Researcher: How does a small helical protein grip a surface where aromatic and aliphatic patches lie among many arginines? That is the problem on this bacterial periplasmic heavy metal sensor.

The target sequence is: MTFAAVSFAILFLLTTMPPARAQNSYSEFERGLQLSDPQRAQVEDIRNRYINDWQNMRRESARKRMELRELSRDPAANAARIGRVQGELRDLDTARHNSYRQYRSEVSRTLNDRQRQQYNTFCDQERRNRMRERSFGTGRHGR

The starting minibinder, of 63 residues, is: FNDFEFAVSMGKIIDPLDSLSRQINGIIDSGDTSPESRARLDALFDAADAADRAFDEIAATME

Here is the predicted structure of the unmutated complex.
Amino acid sequence: MTFAAVSFAILFLLTTMPPARAQNSYSEFERGLQLSDPQRAQVEDIRNRYINDWQNMRRESARKRMELRELSRDPAANAARIGRVQGELRDLDTARHNSYRQYRSEVSRTLNDRQRQQYNTFCDQERRNRMRERSFGTGRHGR
Amino acid sequence: FNDFEFAVSMGKIIDPLDSLSRQINGIIDSGDTSPESRARLDALFDAADAADRAFDEIAATME
């Protein structure tokens, strides 16, 4: 049932403009936080520091994924290069996750206790949604 | 562009890319070169490329 729904949601997100529903949800969340002007400036500065690094990592991942696609035409002949590119992509994936966690931690530190609770609730809901999508697609084996 | 929309959008892009990468590597590592597996592999690569384009579109709206 849900495997096709996960794939469809990914494709819909990746191929369309953000829907009005998603935009309204973010606007309601931000309004509820009631960020002060200094907090808003801090969050923007944090984002700006991370976005260039994220763009670079993603562009590099895209280049290596293109190389992997070409090498995969002859897996036996290219086995050593495939292994190296797969390792490089895995390292970039780890770097993206670490950068995202650090970004969230820095944003959280600009917030007061009430705002932080709202932020954590929002992020936990998003995390649960992503975990649910992964569970539908992979069949978790525990732990 | 809302800063929290950026954060959520990044999380939404990162997780699907992880799943796509695992599926791509699974097919490559299996050594299966059948036409069916090649078609699936190409579709997975296409989906990963679409995810990268979606991020570039989000980044462009922040300027």

Modeller: It has to cover nonpolar surface while accommodating the charges. All structures and binding effects here are computed rather than measured. Each variant is built on the current lead, initially the starting design, and compared with it.

Researcher: What is the expected outcome of E5→F in the binder's first helix?

Modeller: Likely comparable binding, so it is not kept. The ring rests against target Y26 as the glutamate does, with no evident advantage, and binder N2 loses its hydrogen bond to target E30.

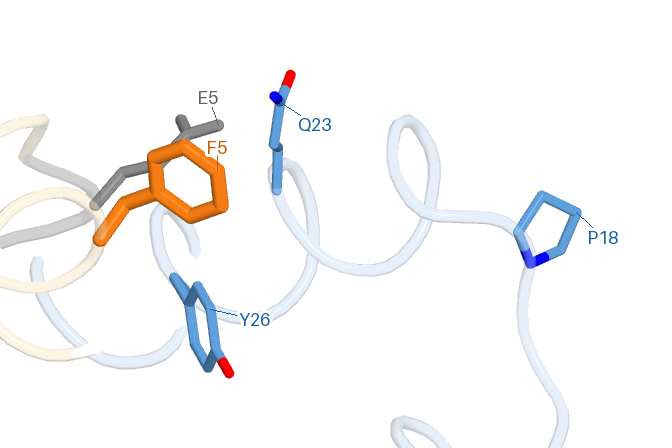
E5→F near target Q23 and Y26, with the old side chain gray, the new one orange and target residues blue. The close-ups each come from a single predicted structure, whose polar contacts are dashed; only those that persist from model to model count as bonds in the text.

Researcher: What happens with N25→D, further along that helix?

Modeller: Binding probably stays level, and the current lead stands. Amide and carboxylate can both accept a hydrogen bond, and each bonds to target Q86.

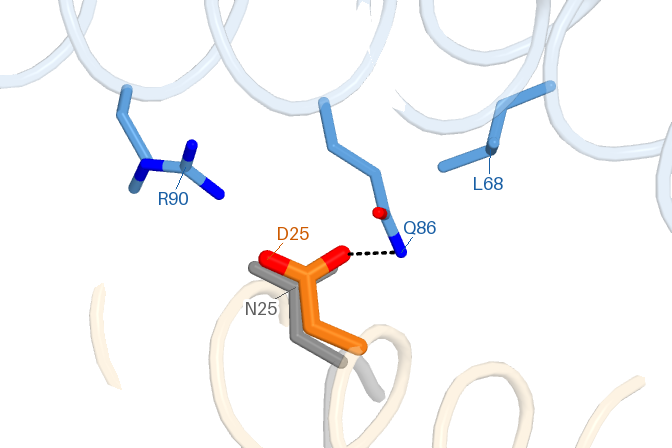
N25→D with target L68, Q86 and R90.

Researcher: Is binding tighter, looser or the same with F6→L?

Modeller: Predicted to be the same, so F6 stays. Leucine at this first-helix position still meets target R47, I51 and W54, suggesting that a nonpolar side chain serves without a ring.

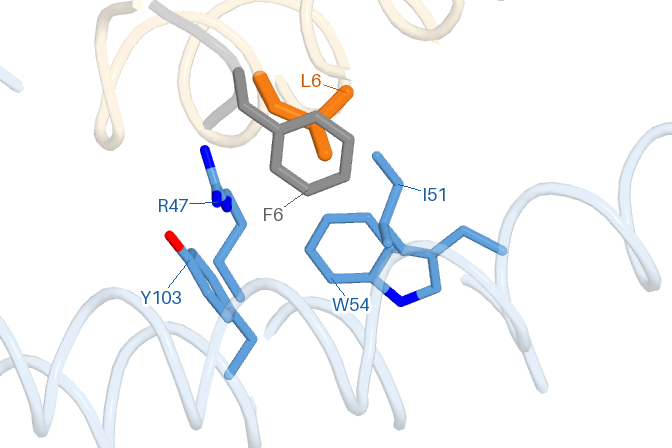
F6→L among target R47, I51, W54 and Y103.

Researcher: Would F4→H, D46→H and F55→H together hold the target more firmly?

Modeller: No, less firmly in the prediction, and they are dropped. In the first helix, H4 trades target L33 and L35 for F122 and C123. In the second, H46 loses the salt bridge to target R69, and H55 leaves target Q55 and R58 to hydrogen bond with W54. Polar histidine may suit the greasy pocket around position 4 poorly, but no replacement is isolated.

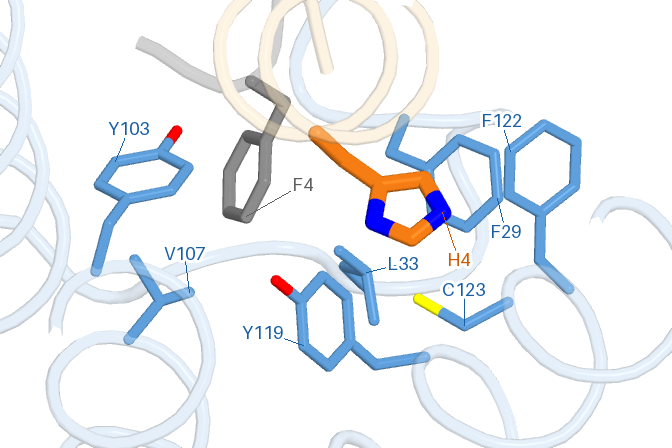
F4→H among target F29, L33, Y119, F122 and C123.

Researcher: Your verdict on G11→A?

Modeller: Neutral as modelled, and not retained. The added methyl on the first helix settles against target Y100, which glycine only grazes, apparently too small a gain to matter.

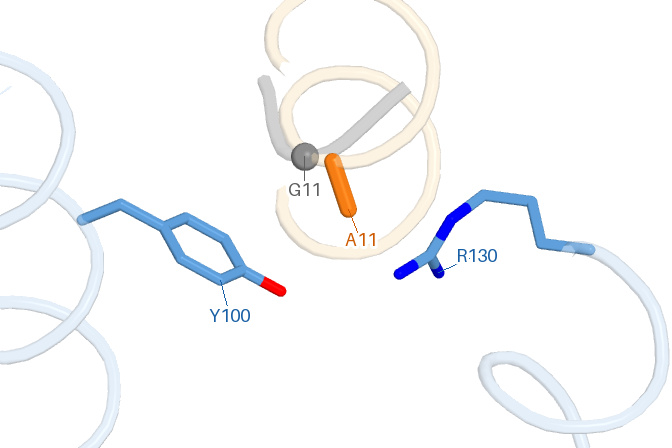
G11→A with target Y100 and R130.

Researcher: True or false: R22→E weakens binding.

Modeller: False; predicted binding hardly shifts, and R22 remains. The replacement removes a first-helix positive charge near target R134, but glutamate finds no lasting partner.

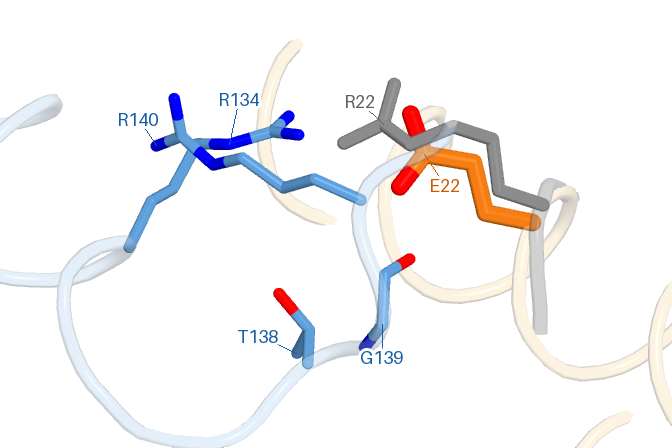
R22→E near target R134 and R140.

Researcher: How is L17→Y expected to compare?

Modeller: Binding likely improves, and this becomes the current lead. Leucine in mid first helix only brushes target R65 and R96, whereas tyrosine lies against R96. Binder I14 also reaches R96, and binder D52 gains a salt bridge to target R58. Aromatic rings pair well with arginine, which may explain the gain.

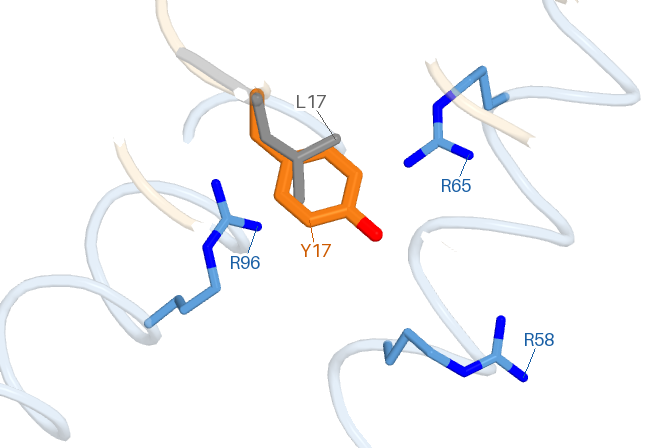
L17→Y with target R58, R65 and R96.

Researcher: What happens when the binder carries D29→N, D49→E and M62→F?

Modeller: Binding probably holds steady, so the set is not adopted. N29, late in the first helix, preserves the hydrogen bond to target Q86. On the second helix, E49 preserves the salt bridge to target R69, while F62 touches target R47 but gives up I51, which binder A59 picks up. The chemistry is largely conserved.

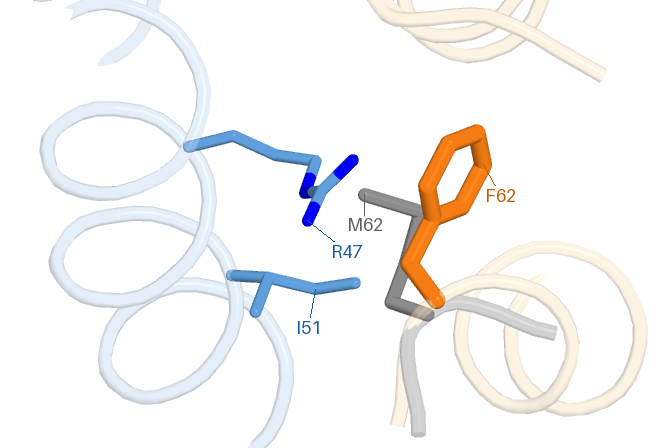
M62→F beside target R47 and I51.

Researcher: Tighter, looser or the same for F6→Y, D18→S and D46→N?

Modeller: Looser, by prediction, and all are discarded. The binder shifts, and Y6 loses the contacts with target R47, I51, W54 and Y103. S18 exchanges target R96 and H97 for a hydrogen bond to D93, and N46 holds target R69 by a hydrogen bond instead of a salt bridge. Burying tyrosine's hydroxyl may be costly, though the effects cannot be separated.

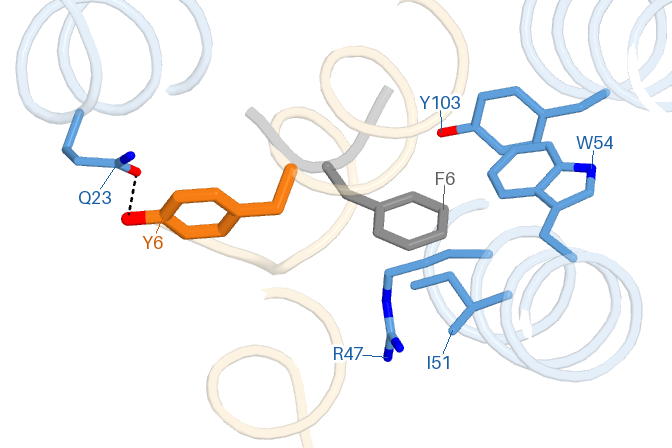
F6→Y with target R47, I51, W54 and Y103.

Researcher: Would P16→T give a firmer hold?

Modeller: Yes, a firmer one is predicted, and it joins the current lead. Neither residue steadily touches the target. Elsewhere, binder F4 gains target E30 and binder D49 pairs with target R65, while binder D15 and D18 lose salt bridges, so contacts offer no clear explanation. Removing proline, which lacks a backbone NH, may steady the first helix.

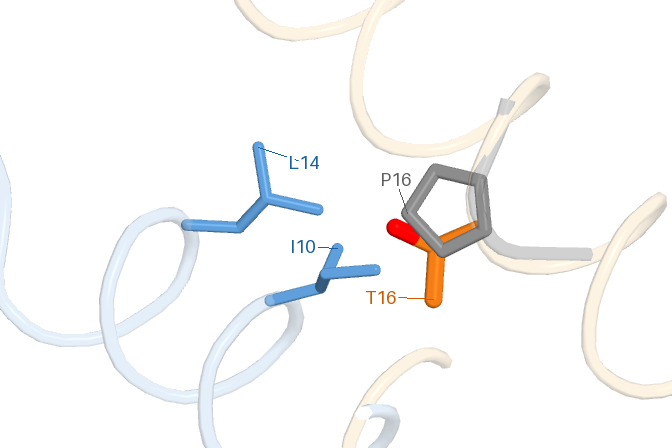
P16→T with target I10 and L14.

Researcher: And the verdict on S9→I?

Modeller: Computed as neutral, so S9 stays. This first-helix position has no lasting target contact either way, leaving the extra nonpolar bulk without a partner there.

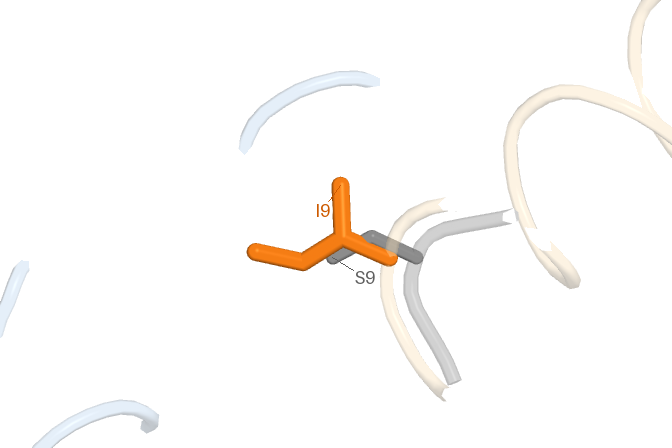
S9→I, with no target residue close enough to draw.

Researcher: True or false: S21→K makes a weaker binder.

Modeller: False; expected binding barely changes, and it is not kept. Lysine reaches from the first helix to form a salt bridge with target D93, which serine scarcely meets. The cost of desolvating and ordering lysine may cancel the benefit.

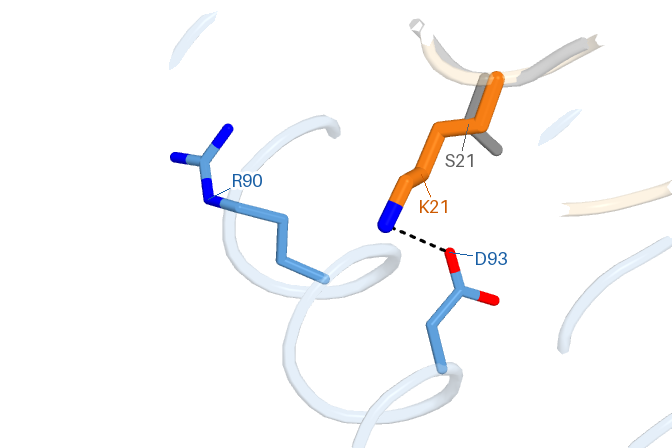
S21→K near target R90 and D93.

Researcher: What is expected of D49→N?

Modeller: Likely similar binding, leaving D49 in place. The amide gives up salt bridges to target R65 and R69, perhaps tolerably because other second-helix acids also serve those arginines.

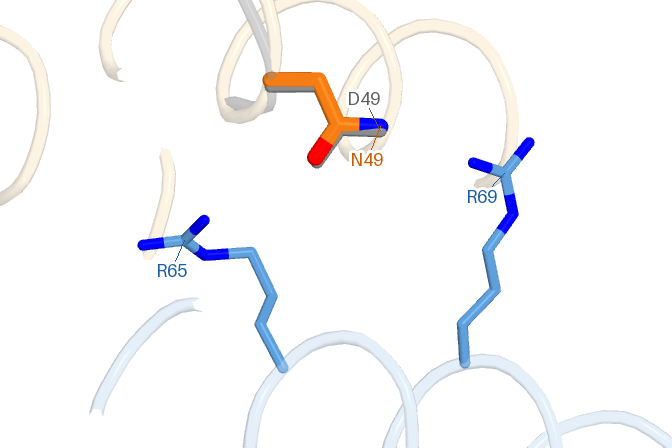
D49→N with target R65 and R69.

Researcher: What do E5→D, A47→L and E63→D do to binding?

Modeller: It probably stays level, and none carries forward. D5 still rests on target Y26, L47 adds a second-helix contact with target L14, and terminal D63 loses a marginal touch on target Q55. The added packing brings no visible net benefit.

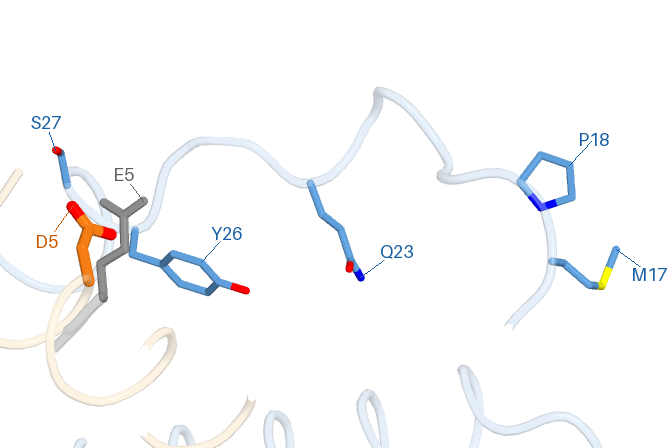
E5→D near target Q23, Y26 and S27.

Researcher: Tighter, looser or the same with D46→S?

Modeller: The same, as modelled, so D46 stays. Serine gives up the salt bridge to target R69. That suggests losing this bridge does not by itself explain the poorer variants containing H46 or N46.

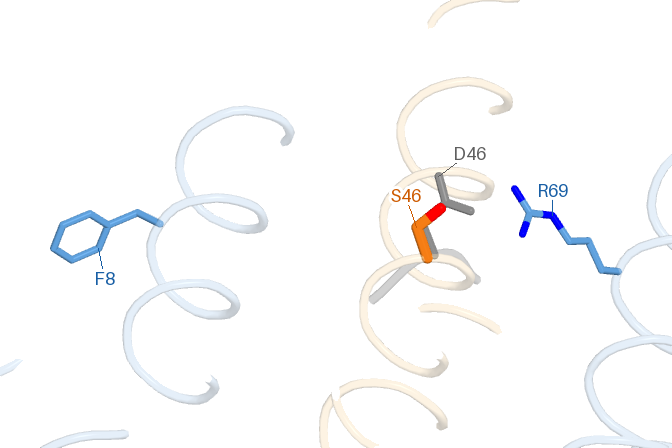
D46→S with target F8 and R69.

Researcher: Would D15→W, Y17→E and D18→V grip more firmly?

Modeller: No, the predicted grip is about as before, and the current lead stands. Along the first helix, W15 loses the salt bridge to target R130, E17 forms one with target R96, and V18 leaves target H97 to lie against D93. Charge pairing may substitute for tyrosine's packing, or gains and losses may cancel.

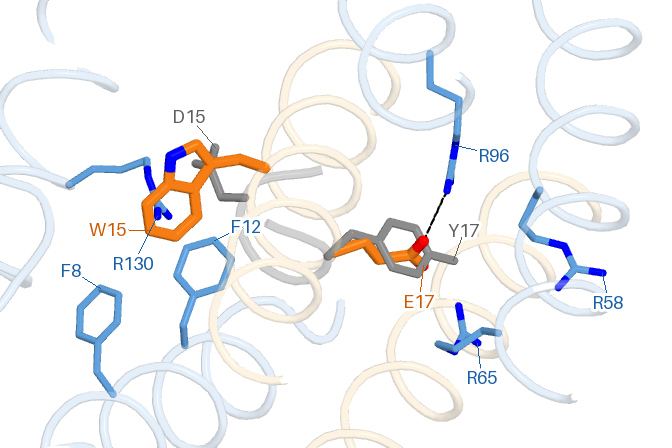
D15→W and Y17→E with target R58, R65, R96 and R130.

Researcher: Your verdict on I13→L, D29→N and M62→F?

Modeller: Predicted to be beneficial, and all enter the current lead. The binder repositions, and L13 in the first helix meets target W54, where isoleucine has no steady contact. N29 keeps target Q86, and F62 covers target R47 and I51 without methionine's backbone hydrogen bond. Binder F6 and M10 gain target Y50. Since N29 and F62 also appear in a neutral variant, L13 is a plausible contributor, but that background differs, so credit stays with the set.

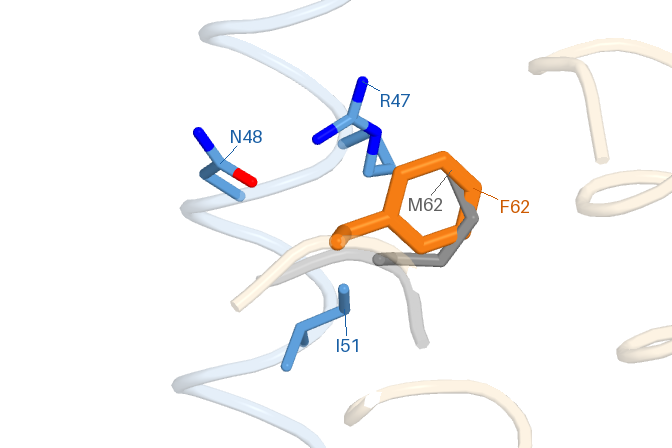
M62→F with target R47, N48 and I51.

Researcher: True or false: L13→Y, R38→D and F45→T weaken binding.

Modeller: True, it is predicted to weaken, and they are not kept. The binder shifts, and Y13 loses target W54. On the second helix, small T45 gives up phenylalanine's packing against target R65, L68 and R69. D38 trades hydrogen bonds to target S72 and nearby like charges for a salt bridge to R69. Lost packing may outweigh the better charge match, though no replacement is tested alone.

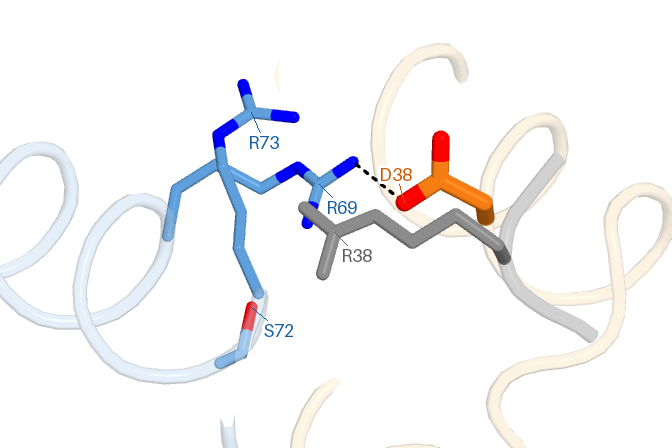
R38→D beside target R69, S72 and R73.

Researcher: Which design is best overall?

Modeller: The one carrying I13→L, P16→T, L17→Y, D29→N and M62→F. Its predicted binding is far better than the start's, and its interface is modelled with confidence.

Its sequence is: FNDFEFAVSMGKLIDTYDSLSRQINGIINSGDTSPESRARLDALFDAADAADRAFDEIAATFE

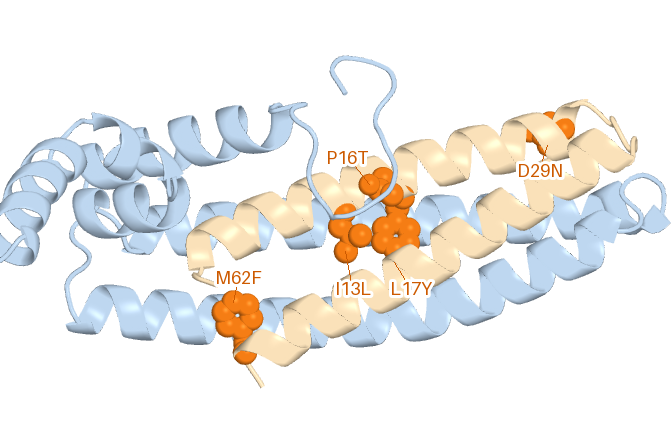
The whole final complex, with the target pale blue, the binder pale orange and side chains that differ from the start as orange spheres.

Researcher: What does this target want from a binder?

Modeller: The predictions favor a nonpolar face along the first helix, without proline at position 16. Binder F4 sits among target F29, L33, L35 and Y119. Position 6 takes phenylalanine or leucine against target R47 and I51, and binder M10, L13 and I14 gather around target W54. Position 17 seems to want a side chain that engages target R96, with tyrosine the best supported. Binder positions 25 and 29 accept amides or acids that hydrogen bond to target Q86.

On the second helix, they favor large nonpolar residues among acids. Binder F45 lies on target R65, L68 and R69, binder F55 on target W54, Q55 and R58, and binder F62 on target R47 and I51. Aspartates face the arginines, although binder D46 or D49 can each be spared.

They give little reason to add isolated salt bridges, or bulk that misses the target. They caution against more polar residues at binder positions 4, 6, 13, 45 and 55, though that evidence comes entirely from combined replacements.